# A nanobody against a TIGR03943 family putative permease subunit

The starting design is a 119-residue nanobody modelled on a putative permease subunit of the TIGR03943 family, from an unclassified Curtobacterium. Every structure and outcome here is computed, with no affinity measurements behind them.

Target sequence: MGSASLSDATGAGAPVSLLGSESVDTSGYGVKDWAALIRQSTDTTALVGRELTLTGFVVPGSDDTFTLTRFVVSCCAVDAQPVGIGVTTDGTPPPENQWVRVEGALAANPDTSSDARLVIRAATVTRVGQPSDPYEY

Starting nanobody: QVQLAETGGGLVQPGGARTLSCAASESSIKFVKMGWYRQAPGKPRELVAEILNTRITRYGDSLKGRFTISRDNAANTVNLQMNNLAPEDTALYYCNAMYMRLPRVYDYWGQGTQVTVSS

Structure prediction before any mutation:
Amino acid sequence: MGSASLSDATGAGAPVSLLGSESVDTSGYGVKDWAALIRQSTDTTALVGRELTLTGFVVPGSDDTFTLTRFVVSCCAVDAQPVGIGVTTDGTPPPENQWVRVEGALAANPDTSSDARLVIRAATVTRVGQPSDPYEY
Amino acid sequence: QVQLAETGGGLVQPGGARTLSCAASESSIKFVKMGWYRQAPGKPRELVAEILNTRITRYGDSLKGRFTISRDNAANTVNLQMNNLAPEDTALYYCNAMYMRLPRVYDYWGQGTQVTVSS
């Protein structure tokens, strides 16, 4: 009989302390960094409306959603860990495994049954090629 | 409820080859990553190879060139072709698969299949 474990894809690795109302420079943030910021924030409503541009690949969600996903490689784990942020769009989500650039803003998750507090409300979703370095660090 | 079943282990002579296979019990789950890890006696578990749903592969540093990972997403199987085996490759080989459904990540492991390289 094999084993299984459960972890949280909204943040990977050791979180930076982002509690409270501290202003954070998010230029240069990847999927990992935004997911960690969201996970560690005590008041996620303060993050609503923040604009972001991120690149990752598509993991399908519900009819009008997907997860924008990257893998993180760190010195502290032998295997790469997935991180992701949910994305809502007006149109048909891109196909599974498609690399995309998402431009949009953080918004409260309209699915009130979900444990994920924020999603990206996408203004644009652009299909792109796989990056030369597909990992985040 | 997902179970991973490894096959293909056993005794092999030095210089030999072997293919390990791993199948997931649940064919409808779309894993974001599958992989192989190994643990030799007295040593920590180490990455052998991983393959993402996007077909990107990563190999353990000491294993490059001899081992090849592949996956069949429709069958939810992952294979490891091992060539030019040496006694140092003797280990229990574990299959791994990850499924992501935000905010959760489900990390599944098989019970392992033994590969023993001896003359």

Residues are numbered sequentially along each chain, not by an antibody scheme. The binder's CDR1 and CDR2 loops lie against target Phe57, Phe71 and Tyr135, with salt bridges to target Glu96 and Asp79. CDR3 crosses target Pro82 and runs alongside the target's N-terminal segment. Each trial mutates the binder and is compared with the working design, the best so far.

## Trial 1: L52W and R104P

Binder Leu52 in CDR2 rests on target Phe71 and Tyr135, while Arg104 in CDR3 touches target Leu6 and pairs with Asp115. What do tryptophan and proline do here?

Prediction: The variant ranks worse, with no reliable pose, and is dropped. Tryptophan may crowd the aromatic rings, or proline may distort CDR3.

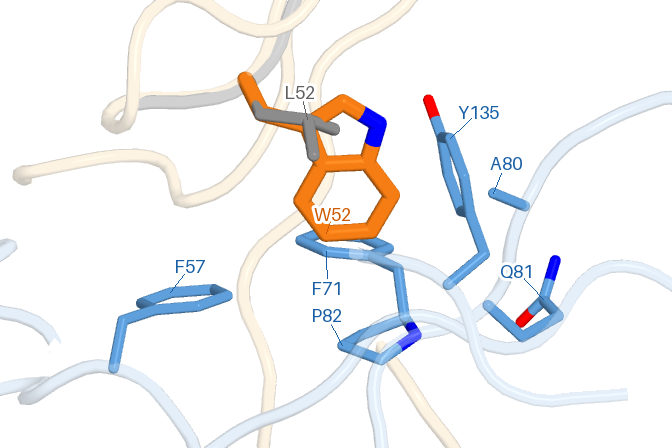
L52W overlaid on the earlier pose near target Phe71 and Tyr135, with the old side chain gray, the new one orange and target residues blue. Dashes in these pictures mark polar contacts in a single prediction; the discussion ignores those that don't recur across predictions.

## Trial 2: K30R and L102N

Binder Lys30 in CDR1 forms a salt bridge with target Glu96, and Leu102 in CDR3 contacts target Ala9, Thr67, Gly84 and Ile85. How do arginine and asparagine compare?

Prediction: The pair ranks far better and becomes the working design. Arg30 keeps the bridge, Asn102 touches only target Thr67, and binder Lys33 gains a hydrogen bond to the backbone of target Ala80. A polar residue may suit this strand surface, though neither mutation can be credited alone.

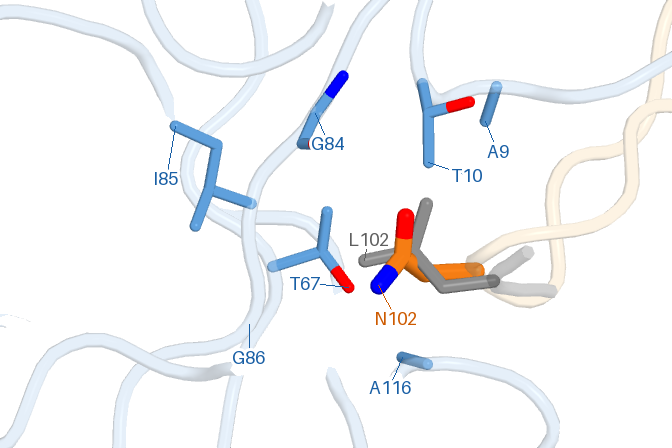
L102N beside target Ala9, Thr67, Gly84 and Ile85.

## Trial 3: N53S and P103G

Binder Asn53 hydrogen-bonds to target Asn97. Pro103 makes a backbone bond with target Ala9 and touches Asp115 and Ala116. What follows from serine and glycine?

Prediction: This ranks better, and both mutations carry forward. Ser53 preserves the bonds to target Asn97 with less bulk, while Gly103 has no stable contact. The contacts do not explain the gain, though glycine may let CDR3 relax.

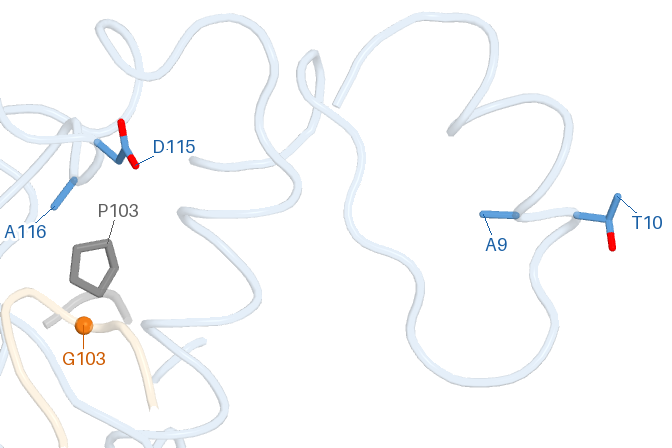
P103G near target Ala9, Asp115 and Ala116.

## Trial 4: L52W and M100D

Binder Leu52 touches target Phe71, and Met100 lies across target Val59, Thr67, Thr69 and Pro82. Can tryptophan and aspartate take their places?

Prediction: The result ranks far worse, without a trustworthy pose. Burying aspartate's charge on a largely nonpolar patch is probably costly, and tryptophan is again a suspect.

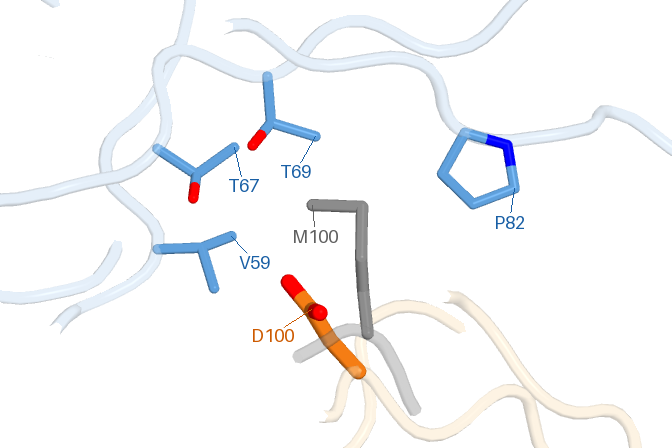
M100D overlaid on the earlier pose, by target Val59, Thr67, Thr69 and Pro82.

## Trial 5: E50L and T54N

Binder Glu50 hydrogen-bonds to target Tyr135 and the Ala80 backbone, while Thr54 sits against target Phe57 and Asn97. What if they become leucine and asparagine?

Prediction: The design ranks worse. Leu50 meets target Asp79, Asn54 bonds to target Gln130, and the binder shifts. Losing glutamate's bonds and the packing on target Phe57 may both matter.

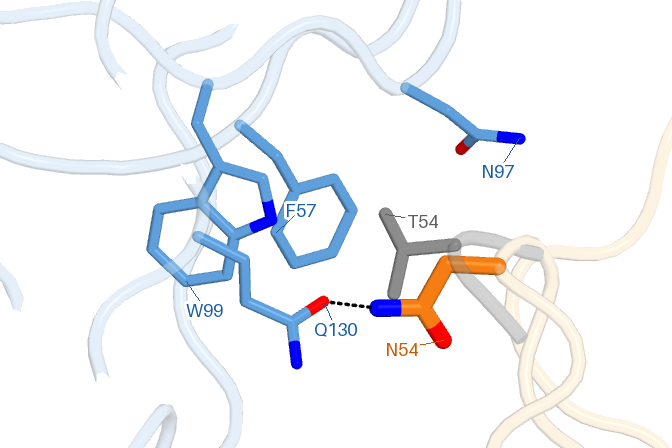
T54N among target Phe57, Asn97, Trp99 and Gln130.

## Trial 6: S53L and I56A

Binder Ser53 bonds to target Asn97, and Ile56 contacts target Trp99, Gln130, Pro134 and Tyr135. How do leucine and alanine fare?

Prediction: Together they rank worse, and the pose moves. Leu53 touches target Asn97 without bonding, and Ala56 only grazes target Gln130 and Pro134. CDR2 probably loses both a polar anchor and nonpolar cover.

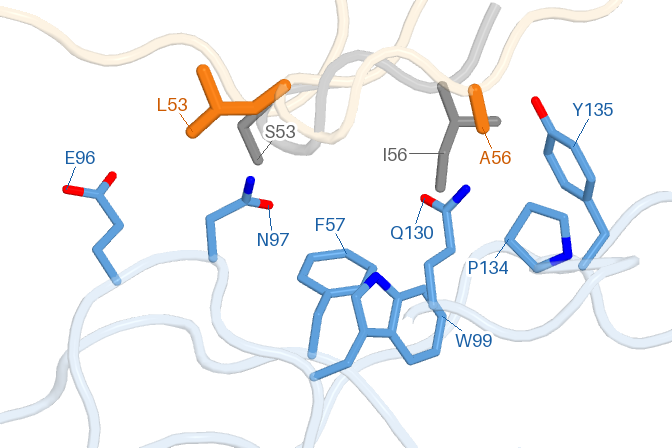
I56A and S53L near target Asn97, Trp99, Gln130 and Pro134.

## Trial 7: R30N and L52I

Binder Arg30 pairs with target Glu96, and Leu52 leans on target Phe71. What changes with asparagine and isoleucine?

Prediction: The variant ranks about the same and is not kept. Asn30 hydrogen-bonds to target Glu96, while Ile52 reaches target Phe57, Phe71 and Tyr135. Both look tolerated, although a gain could be masking a loss.

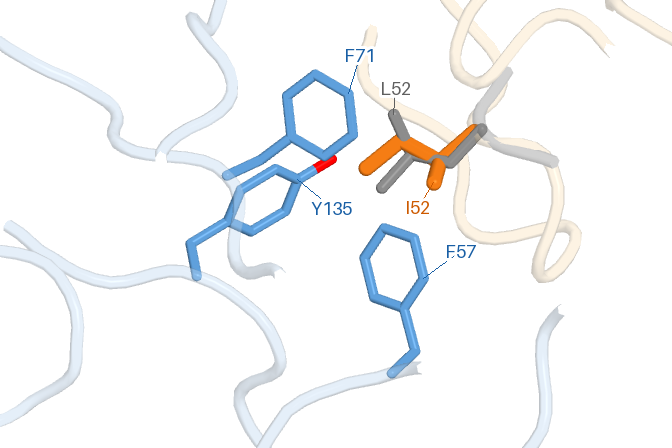
L52I beside target Phe57, Phe71 and Tyr135.

## Trial 8: E50I and S53Y

Binder Glu50 bonds to target Ala80 and Tyr135, and Ser53 to target Asn97. What comes of isoleucine and tyrosine?

Prediction: This combination ranks far worse. Ile50 lies against target Asp79 and Ala80, and Tyr53 bonds to target Glu96 instead of Asn97. The pose shifts and binder Ile56 loses three partners, suggesting that the original hydrogen bonds help position CDR2.

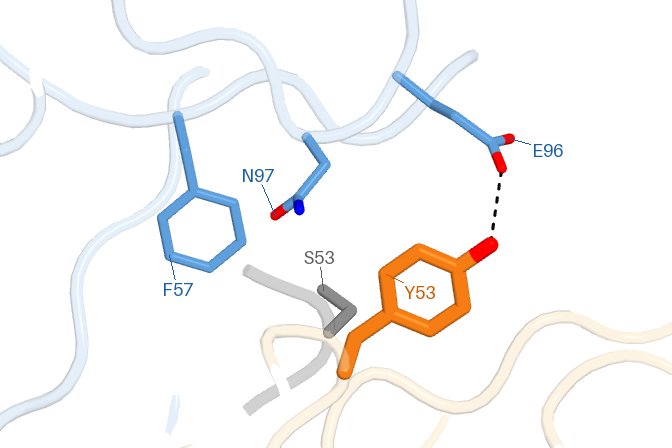
S53Y near target Phe57, Glu96 and Asn97.

## Trial 9: T54I and M98N

Binder Thr54 contacts target Phe57 and Asn97, while Met98 in CDR3 only brushes target Asp79 through Pro82. What do isoleucine and asparagine bring?

Prediction: The pair ranks better and joins the working design. Ile54 nestles among target Phe57, Phe71 and Trp99, and Asn98 settles on target Pro82. Replacing a hydroxyl with hydrocarbon plausibly suits the aromatic cluster, but the credit cannot be divided.

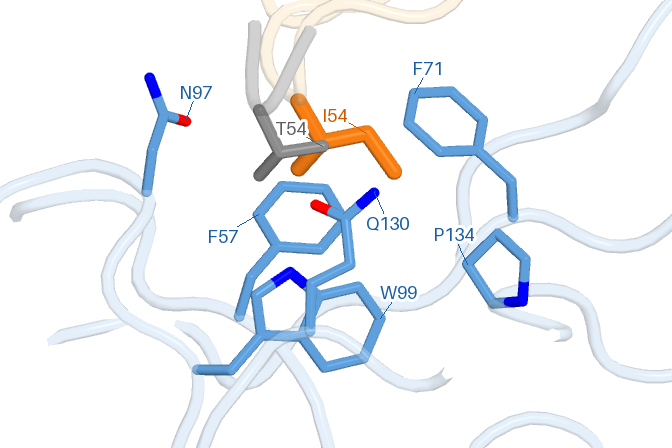
T54I among target Phe57, Phe71 and Trp99.

## Trial 10: N98F and M100Y

Binder Asn98 touches target Pro82, and Met100 covers target Val59, Thr67, Pro82 and Val83. How do two aromatic rings do here?

Prediction: They rank far worse. Phe98 contacts target Gln81 and Pro82, and Tyr100 bonds to the backbone of target Val83. However, the binder moves and its Tyr37 loses a bond to target Asp79, so the rings may be too bulky.

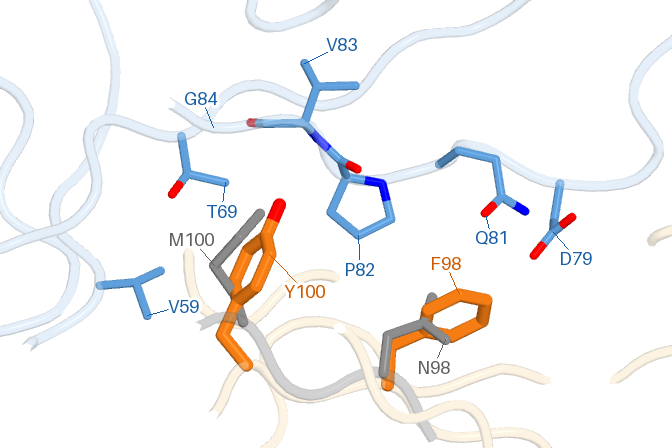
M100Y and N98F near target Val59, Gln81, Pro82 and Val83.

## Trial 11: S53T and I56L

Binder Ser53 bonds to target Asn97, and Ile56 rests on target Pro134. Do threonine and leucine make a difference?

Prediction: The ranking is essentially unchanged, and the working design stays. Thr53 retains both hydrogen bonds and also touches target Phe57, while Leu56 still meets target Pro134. Similar chemistry apparently does the same job.

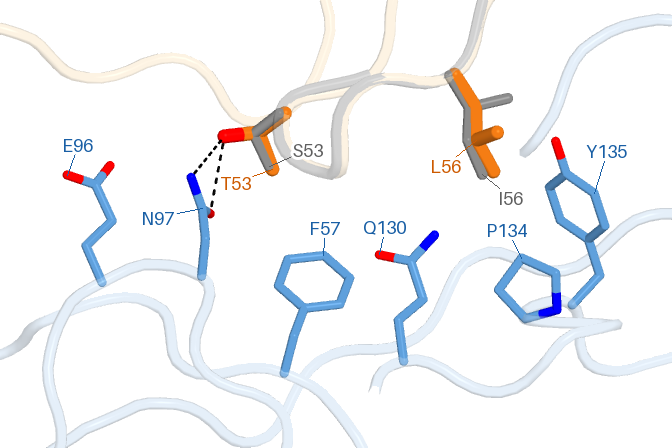
S53T and I56L near target Phe57, Asn97 and Pro134.

## Trial 12: R58Q and R104T

Binder Arg58 bonds to the backbone of target Val78 and touches Ala80 and Tyr135. Arg104 pairs with target Asp115. What happens with glutamine and threonine?

Prediction: The variant ranks about level and is set aside. Gln58 bonds to target Tyr135, Thr104 has no lasting contact, and binder Lys33 loses its bridge to target Asp79. These salt bridges seem individually dispensable.

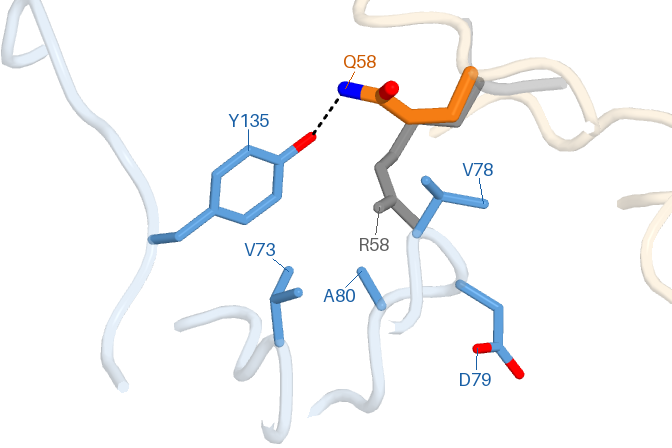
R58Q beside target Val78, Ala80 and Tyr135.

## Trial 13: L52K and R104G

Binder Leu52 lies on target Phe71 and Ala80, and Arg104 bridges to target Asp115. How do lysine and glycine behave?

Prediction: The design ranks far worse, and no dependable pose emerges. Since Thr104 is tolerated without the bridge, a buried charge at 52 is the likelier cause, though glycine could also loosen CDR3.

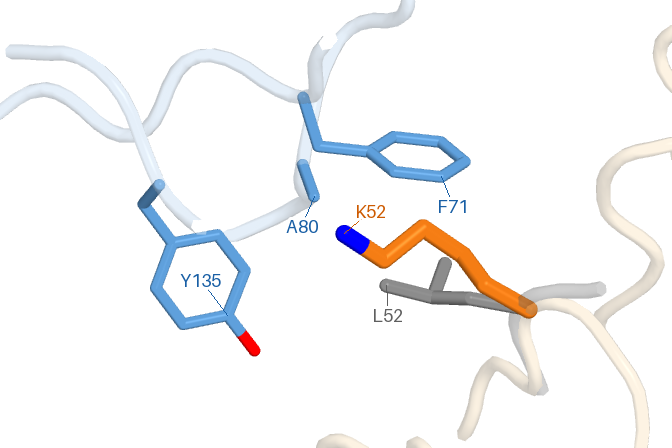
L52K overlaid on the earlier pose, by target Phe71, Ala80 and Tyr135.

## Trial 14: S53P and I54V

Binder Ser53 bonds to target Asn97, while Ile54 contacts target Phe57, Phe71 and Trp99. What is the effect of proline and valine?

Prediction: These rank far worse, leaving the pose uncertain. Proline lacks both a hydroxyl and a backbone NH and may reshape CDR2, while valine offers the aromatic rings less surface.

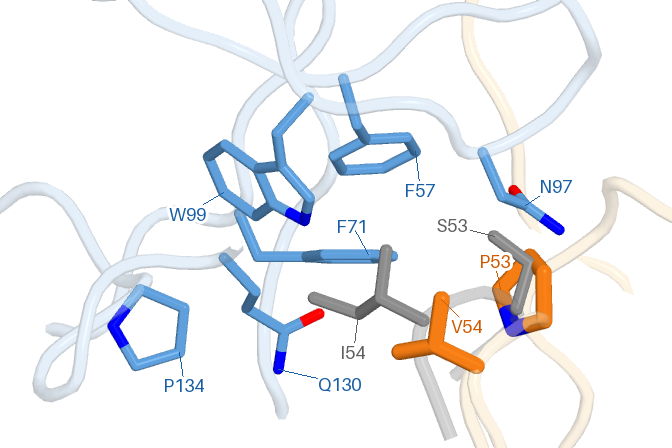
I54V and S53P overlaid on the earlier pose, near target Phe57, Asn97 and Trp99.

## Trial 15: V32T and I54L

Binder Val32 in CDR1 touches target Val59, Phe71 and Pro82, and Ile54 sits in the target's aromatic cluster. Where do threonine and leucine lead?

Prediction: The variant ranks far worse. Thr32 contacts target Phe57 and Phe71 but not Val59 or Pro82, and Leu54 trades target Phe71 for Asn97. A hydroxyl on this nonpolar surface, or leucine's different branching, may spoil the fit.

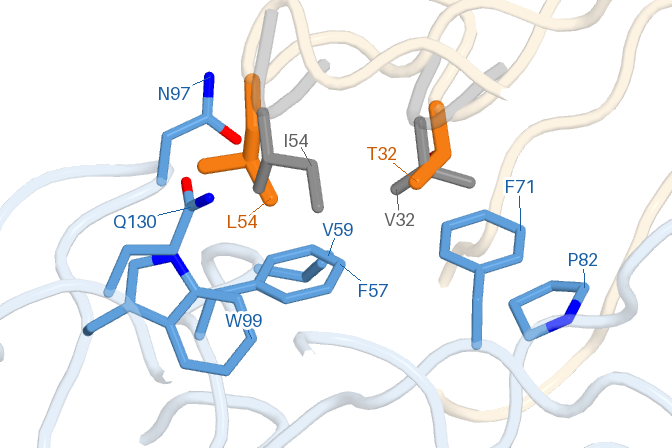
I54L and V32T among target Phe57, Val59, Phe71, Pro82 and Trp99.

## Trial 16: R30W and S53I

Binder Arg30 pairs with target Glu96, and Ser53 bonds twice to target Asn97. How do tryptophan and isoleucine compare?

Prediction: The pair ranks worse. Trp30 lies on target Glu96 and Asn97 with no salt bridge, and Ile53 touches target Phe57 but keeps only the backbone bond to Asn97. Packing seems a poor substitute for polar partners here.

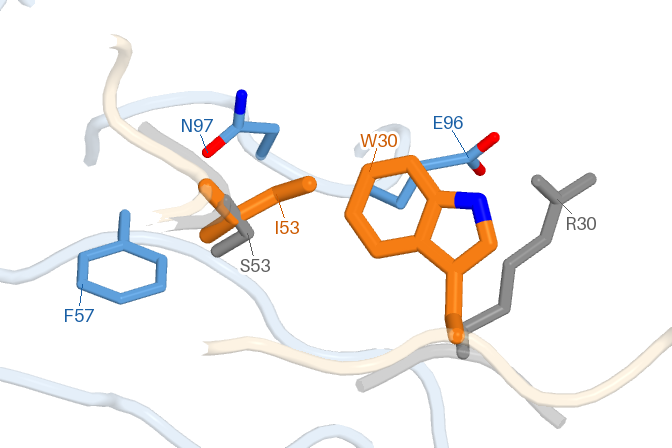
R30W and S53I near target Phe57, Glu96 and Asn97.

## Trial 17: L52M and N98G

Binder Leu52 contacts target Phe71 and Ala80, and Asn98 touches target Pro82. What do methionine and glycine do?

Prediction: This ranks worse and is not adopted. Met52 keeps only target Phe71, and Gly98 makes no persistent contact. Thinner packing at either site could be responsible.

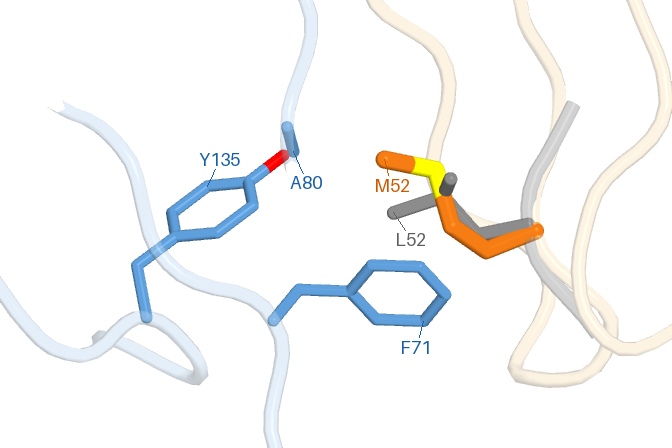
L52M beside target Phe71, Ala80 and Tyr135.

## The final design

The best design comes from trial 9 and carries K30R, N53S, T54I, M98N, L102N and P103G. It ranks far better than the start, and its interface is predicted with confidence. In that model, binder Asn102 and Gly103 make backbone hydrogen bonds to target Thr67.

Final sequence: QVQLAETGGGLVQPGGARTLSCAASESSIRFVKMGWYRQAPGKPRELVAEILSIRITRYGDSLKGRFTISRDNAANTVNLQMNNLAPEDTALYYCNANYMRNGRVYDYWGQGTQVTVSS

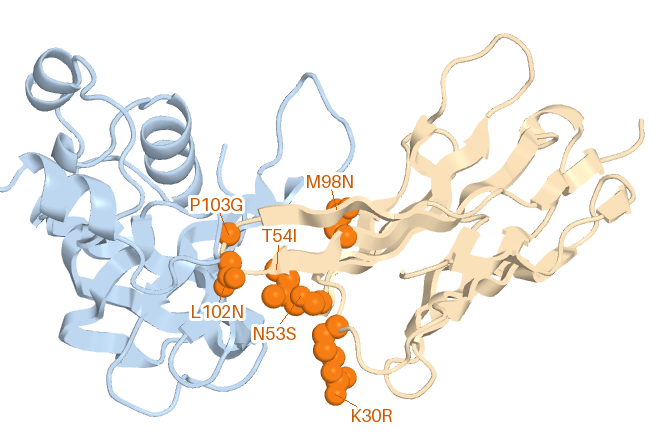
The whole final complex, with the target pale blue, the binder pale orange and side chains that differ from the start as orange spheres.

## What this target wants from a binder

The predictions favor medium-sized nonpolar side chains over the target surface formed by Phe57, Val59, Phe71, Pro82 and Trp99. On the binder, that means Val32, leucine or isoleucine at 52, Ile54 and Met100, with isoleucine or leucine at 56 against target Pro134.

Around this core they favor polar partners: serine or threonine at binder position 53 for target Asn97, arginine or asparagine at 30 for target Glu96, and Glu50 for the backbone of target Ala80. CDR3 does best with the compact Asn98, Asn102 and Gly103, while binder Arg58 and Arg104 appear replaceable.

Because mutations come in pairs, individual preferences remain inferences. Still, the predictions argue against charges or large rings at binder positions 52 and 100, proline or bulky residues at 53, nonpolar replacements at 50, and a ring or glycine at 98.